Side-chain replacements in a minibinder against a Ferrimicrobium acidiphilum zinc ribbon protein

A binder at this site has to accommodate oily and charged groups at close quarters. The target, a zinc ribbon domain-containing protein from Ferrimicrobium acidiphilum, presents a loop bearing aromatic rings beside a helix on which leucine and phenylalanine are interspersed with glutamate, lysine and arginine. Covering the nonpolar groups risks cutting their charged neighbours off from water. All structures and binding effects described here come from calculation rather than experiment.

Target sequence: KSKKISRLCSSWARNENQERITVHANVGGSGIKTVNAAYSSQTCPDPTCGYLHSDNRHGDMFHCRNPYWECNWQGYVDHVAAMNLKLRIEDHEINRFTPYREGKKILEERFLRRL

Starting minibinder, 73 residues: MTRDEAIRRHVADARDLFLRTGRTEAAARMTPARLRALLAPEGDFDPNTPEGQRILQRGIKRLMREILRELDQ

Backbone model:
């Protein structure tokens, strides 16, 4: 059976102002989920990387600037944000109750664990 | 950029990451002297080349991992 993400809001990625985003998710019969969009446009979506830095984003384009190994992921910022938001749907640590400061810390901790 | 400048910059960046993740002891152990010592076998490499950048990347990553192991983190 297929899973659907019925809507992703891309406008938050351009402003770096982080808000809770409501997405439609048909995952296991779940209806609407509110996800934490913290740093979704600045975090490398590669599951083996996850480097978070404001320098990853330049206008509409994302280029991972991971200084610790060659990641080289690149693409459109809106695509990056959508990929990270999909991950947030099932993210039990970075959820609608997580302050953005704690979300950033968690993302950076995850990156460190991949060293 | 000189090798010493590149070492200091990489150490500063790594120290900042440790601090942002609450690892003040790891940040304190993250020093230019340690990275310089770790990189000594690489000789006098040019940091402005892709090869030199790879040497620095591997070195800083290895040092960070070593420090985390020292602190059981």
């Amino acid at each position: 059976k297929s899973k659907k993400i019925s809507r992703l809001c891309s406008s938050w990625a351009r402003n770096e102002n982080q808000e809770r985003i409501t997405v439609h998710a048909n995952v296991g019969g779940s209806g609407i989920k509110t996800v934490n969009a913290a740093y979704s446009s600045q975090t490398c979506p590669d599951p083996t990387c996850g480097y978070l830095h404001s320098d990853n984003r330049h206008g509409d384009m994302f280029h991972c600037r991971n200084p610790y190994w060659e990641c080289n992921w690149q693409g459109y910022v809106d695509h990056v944000a959508a990929m990270n938001l999909k991950l947030r749907i099932e993210d039990h640590e970075i959820n609608r109750f997580t302050p953005y400061r704690e979300g950033k810390k968690i993302l950076e901790e995850r990156f460190l664990r991949r060293l | 950029m000189t090798r010493d400048e590149a070492i200091r910059r990489h150490v500063a960046d790594a120290r900042d990451l440790f601090l942002r993740t609450g690892r003040t002891e790891a940040a304190a152990r993250m020093t230019p002297a340690r990275l310089r010592a770790l990189l000594a076998p690489e000789g006098d490499f040019d940091p402005n080349t892709p090869e030199g950048q790879r040497i620095l990347q591997r070195g800083i990553k290895r040092l960070m991992r070593e420090i985390l192991r020292e602190l059981d983190q």

The starting design engages the target mainly through two helices. From helix 1, binder Leu17 lies against target Tyr68, Phe111 and Leu112, while binder Arg20 and Arg23, the latter in the following loop, form salt bridges with target Glu108 and Glu109. From helix 4, binder Gln57, Ile60, Lys61, Met64 and Arg65 span the surface from target Pro67, Tyr68 and Trp69 to Leu115. Each variant is built on, and compared with, the current lead, meaning the best design up to that point.

The A26I replacement, in binder helix 2, comes out far behind the starting design in the prediction. Ala26 has no persistent contact with the target, and the isoleucine variant cannot be placed on the target with confidence. Contacts do not explain the loss, although a bulky, branched side chain might disturb the binder's own fold.

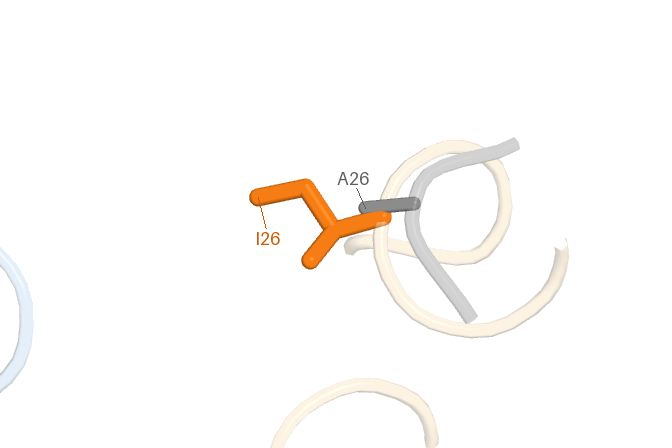
The A26I variant is overlaid on the earlier pose, with no target residue near enough to draw; close-ups show old side chains in gray, new ones in orange and target residues in blue. Each close-up shows one of several predicted models, with close polar atoms joined by dashes; only those that persist from model to model count as bonds in the text.

With K61N, in helix 4, predicted binding is reduced. Binder Lys61 rests against target Trp69 and Leu115, whereas the asparagine variant has no dependable bound arrangement. Lysine carries its charge at the end of a long hydrocarbon chain, and the short, polar asparagine probably cannot cover the same nonpolar surface.

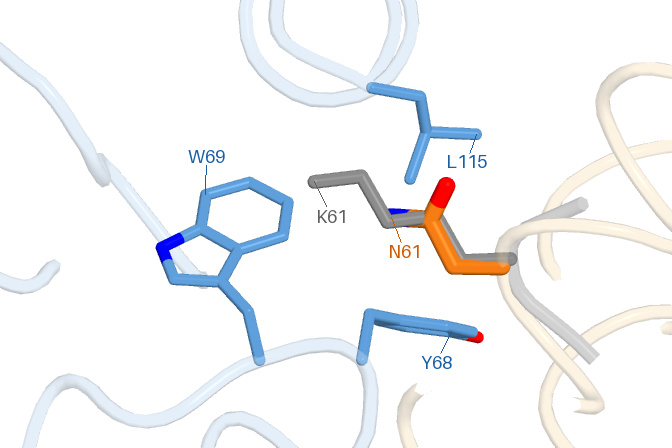
The K61N replacement is shown with target Tyr68, Trp69 and Leu115.

The neighbouring replacement I60Y is inferior by the score. Binder Ile60 sits against the ring of target Tyr68, but with tyrosine in its place the complex is too uncertain to assign contacts. A large, rigid ring may be more than this space can hold.

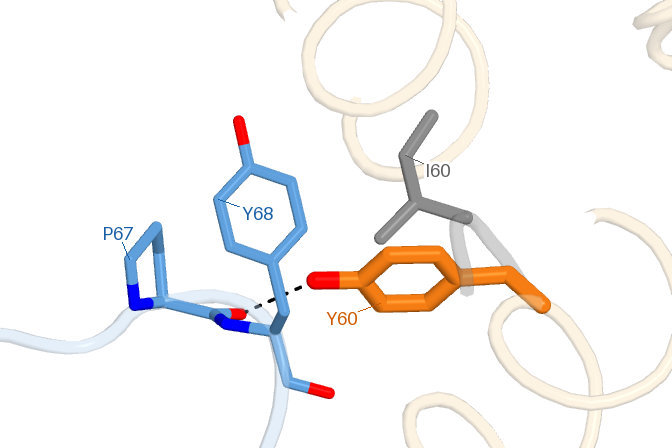
The I60Y replacement is shown with target Pro67 and Tyr68.

R20K, in helix 1, leaves predicted binding essentially unchanged. Binder Arg20 forms a salt bridge with target Glu108 while also lying near the like charge of target Lys104. Lysine still touches Glu108 but shows neither charge interaction. The two losses may offset each other, or the bridge may simply be worth little. The starting design remains the current lead.

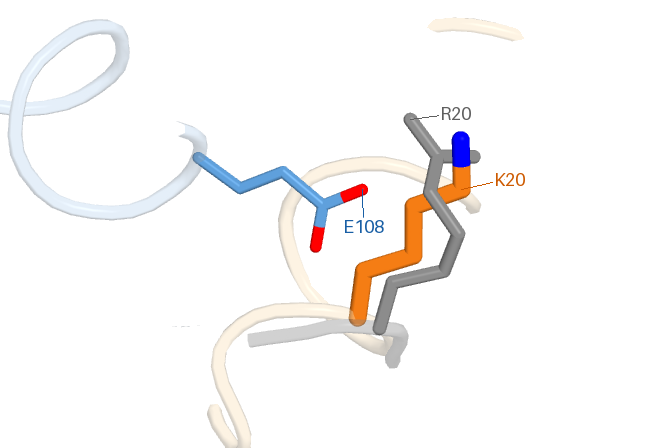
The R20K replacement is shown with target Glu108.

The I60V variant is about level with the current lead in the prediction and is not adopted. Valine keeps the contact that binder Ile60 makes with target Tyr68, and elsewhere binder Arg23 comes near the like charge of target Arg113. Taken with the tyrosine result, this suggests that a compact aliphatic group is sufficient at position 60.

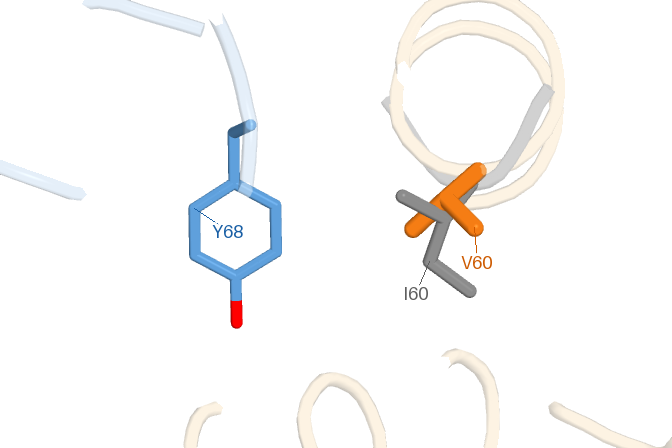
The I60V replacement is shown with target Tyr68.

Two replacements in helix 1, R8A and D13G, are together predicted to strengthen binding greatly. Binder position 8 has no lasting target contact with either side chain, and position 13 only grazes target Tyr68 before and after. The new contact is elsewhere, a hydrogen bond from binder Gln57 to the backbone of target Asn66. Removing these charged side chains may let the helices settle differently, but the local contacts do not account for the gain, and neither replacement can be credited alone. This variant becomes the current lead.

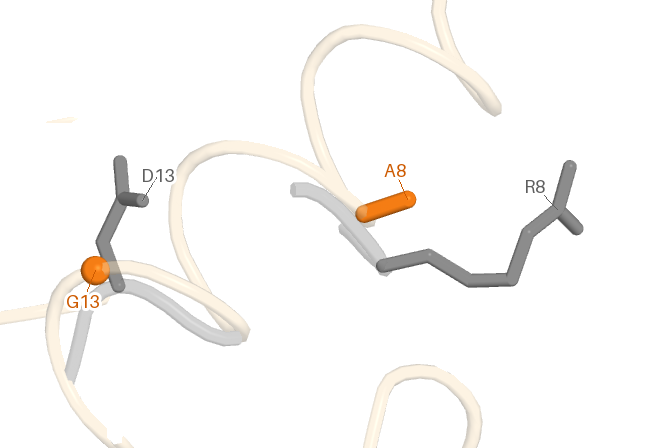
The R8A and D13G replacements are shown, with no target residue close enough to draw.

T21V, toward the end of helix 1, comes out behind in the prediction. In the current lead, binder Thr21 lies against target Glu108, and valine touches both Glu108 and Glu109. The two side chains have nearly the same shape, but valine has a methyl group in place of the hydroxyl. Wider contact plausibly fails to help because it sets a wholly nonpolar group beside carboxylates that favor water or polar partners.

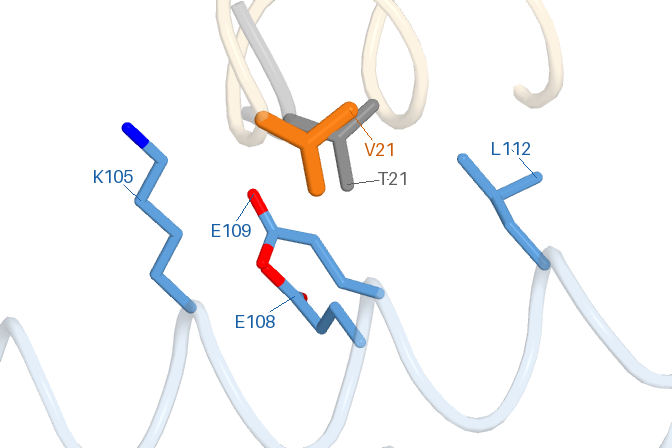
The T21V replacement is shown with target Lys105, Glu108, Glu109 and Leu112.

For K61R, in helix 4, predicted binding is improved. Binder Lys61 now contacts target Tyr68, Trp69 and Leu115, and arginine preserves all of this while adding a hydrogen bond to the backbone of target Arg114. Its long stem can cover nonpolar surface while its guanidinium group donates to a backbone carbonyl. A need for reach would also explain the result with asparagine. K61R is carried forward, joining R8A and D13G in the current lead.

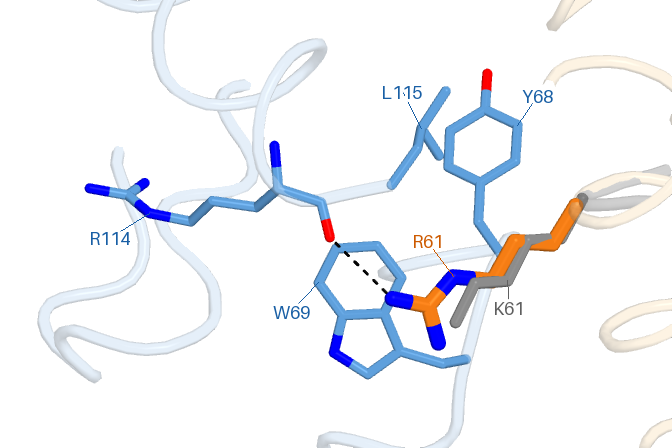
The K61R replacement is shown with target Tyr68, Trp69, Arg114 and Leu115.

The variant combining H10L in helix 1 with R23L in the loop is markedly inferior by the score. Binder His10 only brushes target Pro67, whereas binder Arg23 forms a salt bridge with target Glu109 and leans on Leu112. With both changed to leucine, no reliable binding geometry emerges. Loss of the charge pair is a likely contributor, though this variant cannot separate the two replacements.

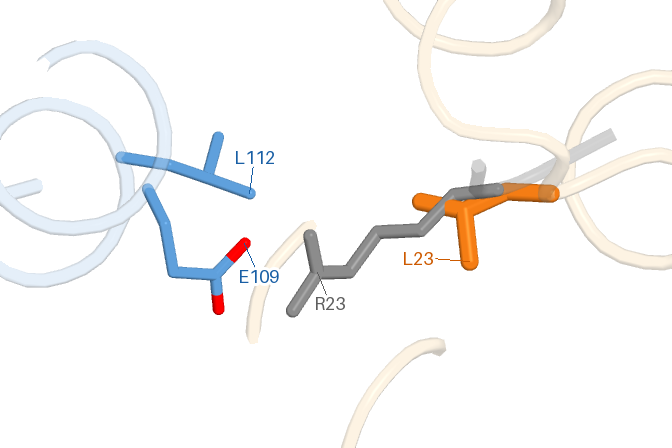
The R23L replacement is overlaid on the earlier pose, with target Glu109 and Leu112.

L68Q, in binder helix 4, is predicted to weaken binding. Binder Leu68 makes only glancing contact with target Leu115. Glutamine is similarly peripheral, skimming target Leu112 and Leu115, while binder Thr21 gains contact with target Glu109. These small shifts explain little, but an amide may be a poorer neighbour for the target's leucines, or may support the binder's core less well.

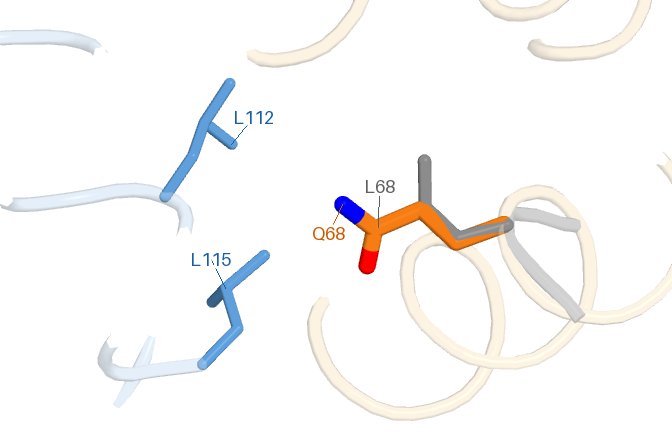
The binder's L68Q replacement is shown with target Leu112 and Leu115.

With A14P, within helix 1, the design falls behind in the prediction. Binder Ala14 is at the fringe of target Tyr68, and proline makes fuller contact with the ring. Binder Leu17 also gains contact with target Glu108, and binder Gln57 trades its hydrogen bond to the Asn66 backbone for one to the Pro67 backbone. Proline lacks the amide hydrogen that a helix normally uses, so distortion of helix 1 may outweigh the added contact.

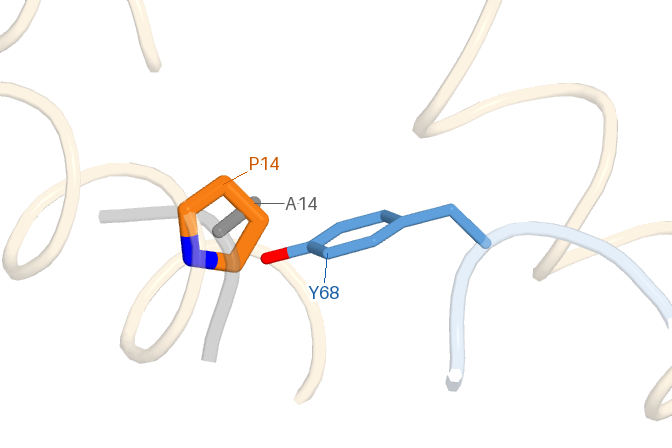
The A14P replacement is shown with target Tyr68.

Q57Y, in helix 4, sharply reduces predicted binding. Binder Gln57 hydrogen-bonds to the backbone of target Asn66 and Trp69 while nestling against Pro67, Tyr68 and Trp69. Tyrosine keeps contact with Pro67 and Tyr68 but loses the hydrogen bonds and the contact with Trp69. A flexible amide that can both donate and accept appears to match this loop much better than a rigid ring does.

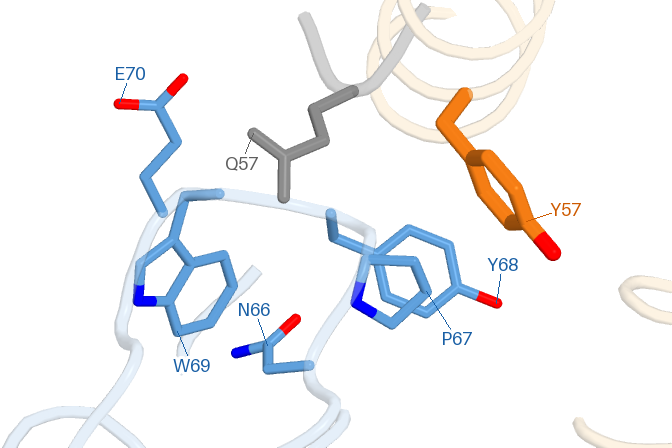
The Q57Y replacement is shown with the target loop from Asn66 to Glu70.

The pairing of R20K in helix 1 with R54E in helix 4 is inferior by the score. In this variant binder Lys20 retains the salt bridge that Arg20 makes with target Glu108. Binder Arg54 only just reaches target Glu70, and its replacement puts a negative charge near that carboxylate. Since R20K alone was about neutral, repulsion at position 54 is the likelier cause, although that earlier comparison used a different lead.

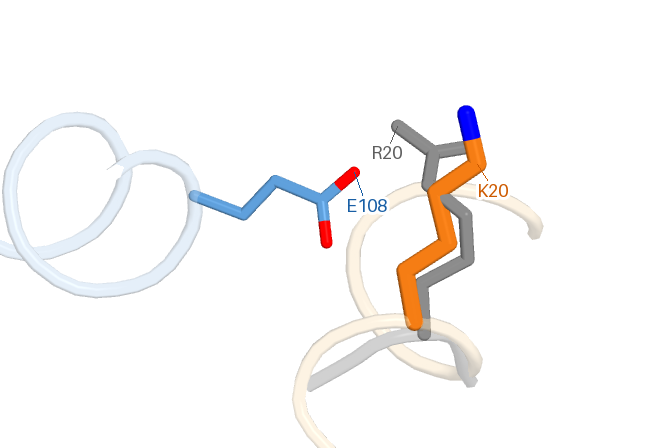
The R20K replacement from the R20K and R54E variant is shown with target Glu108.

The R20S variant comes out ahead in the prediction. Binder Arg20 lies along target Glu108 and forms a salt bridge with it, whereas serine makes a hydrogen bond to the same residue. Nearby, binder Leu17 gains contact with Glu108 and binder Thr21 with Glu109, while binder Phe18 and Arg23 lose contact with Leu112. A short hydroxyl side chain may satisfy the carboxylate while letting helix 1 seat differently, which lysine, long like arginine, would not do. R20S is retained in the current lead.

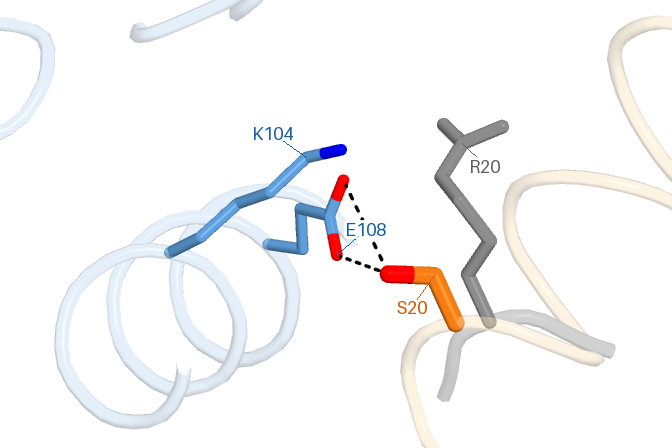
The R20S replacement is shown with target Lys104 and Glu108.

R23V, in the loop after helix 1, is predicted to weaken binding severely. The salt bridge to target Glu109 is now the only steady contact of binder Arg23, and the valine variant yields no trustworthy complex. Valine has neither the charge nor the length to replace it. This single replacement supports the suspicion that losing Arg23 contributed to the earlier double leucine result.

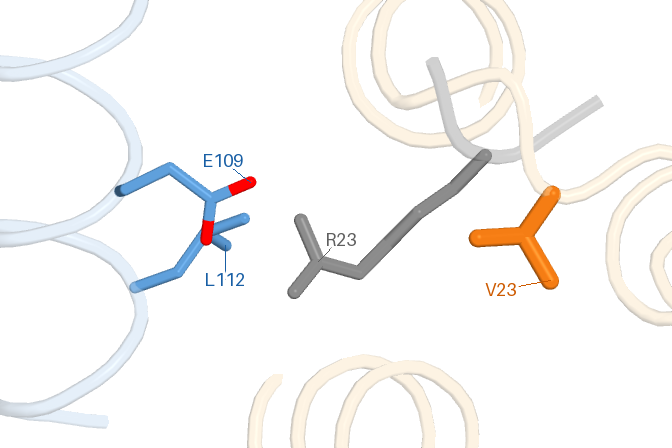
The R23V replacement is overlaid on the earlier pose, with target Glu109 and Leu112.

With R23T at the same position, predicted binding is reduced. The salt bridge to target Glu109 disappears and threonine finds no stable partner on the target, although binder Phe18 regains contact with target Leu112. The penalty is smaller than with valine, perhaps because a hydroxyl suits this loop position better, but polarity alone does not seem to substitute for a long cationic side chain.

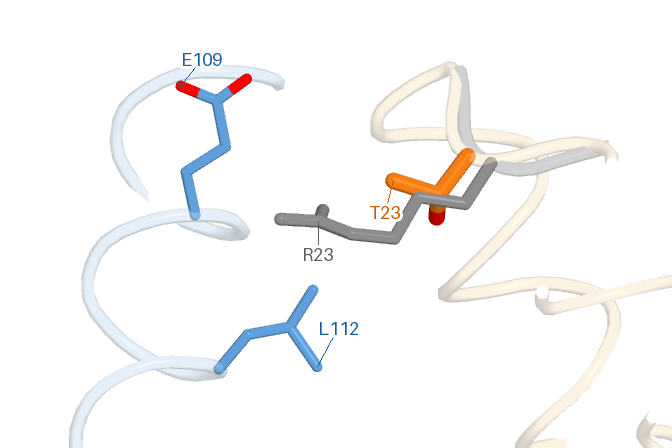
The R23T replacement is shown with target Glu109 and Leu112.

Introducing L17H and T21N together in helix 1 puts the design far behind in the prediction. Binder Leu17 contacts target Tyr68, Glu108, Phe111 and Leu112, and binder Thr21 contacts Glu108, Glu109 and Leu112. After the replacements, the binder's position on the target is unresolved. Polar histidine is plausibly a poor fit for the largely hydrophobic patch, and asparagine lacks threonine's methyl group, but their separate effects are unknown.

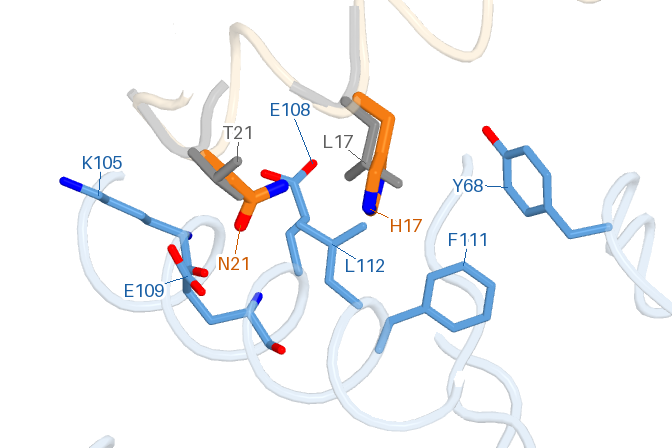
The L17H and T21N replacements are overlaid on the earlier pose, with target Tyr68, Lys105, Glu108, Glu109, Phe111 and Leu112.

Q57L, in helix 4, is inferior to the current lead by the score. Leucine maintains the contacts of binder Gln57 with target Pro67, Tyr68 and Trp69 but cannot hydrogen-bond to the backbone of Asn66 or Trp69. Binder Thr21 also loses contact with target Glu109. Leucine and tyrosine both give up the hydrogen bonds, suggesting that these matter, and leucine's smaller penalty may reflect its continued contact with Trp69.

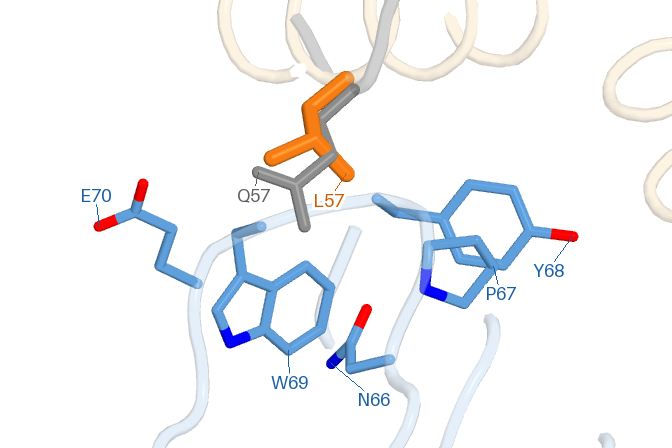
The Q57L replacement is shown with the target loop from Asn66 to Glu70.

The best design overall therefore carries R8A, D13G, R20S and K61R. It is far superior to the starting design by the score, and its interface is predicted with confidence.

Final sequence: MTRDEAIARHVAGARDLFLSTGRTEAAARMTPARLRALLAPEGDFDPNTPEGQRILQRGIRRLMREILRELDQ

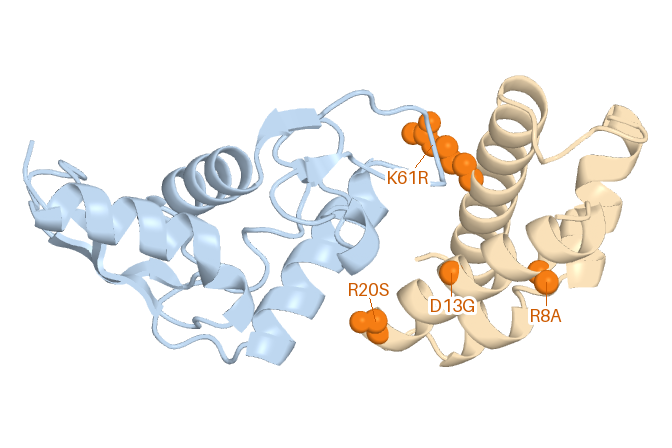
The whole final complex is shown with the target in pale blue, the binder in pale orange and the side chains that differ from the start as orange spheres.

Against this target, the predictions favor a nonpolar centre bordered by well-placed polar groups. Binder Leu17, Ile60 and Met64 gather around target Tyr68 and extend to Phe111, Leu112 and Leu115, with valine also tolerated at position 60. The target's backbone is best met by a glutamine amide at binder position 57 and a long arginine at 61, with binder Arg65 adding a hydrogen bond to the backbone of Leu115. Along the target's acidic edge, the preferred binder residues are a small serine at 20 for Glu108, threonine at 21, and arginine at 23 for Glu109. Alanine at 8 and glycine at 13 are favored as a pair, for reasons that remain unclear.

The predictions disfavor aromatic bulk at binder positions 57 and 60, loss of the amide at 57, and shorter, uncharged side chains at 23 and 61. They also argue against valine at 21, glutamine at 68, isoleucine at 26 and proline at 14. Polar replacements at 17 and 21 together, and probably a negative charge near target Glu70, are likewise best avoided.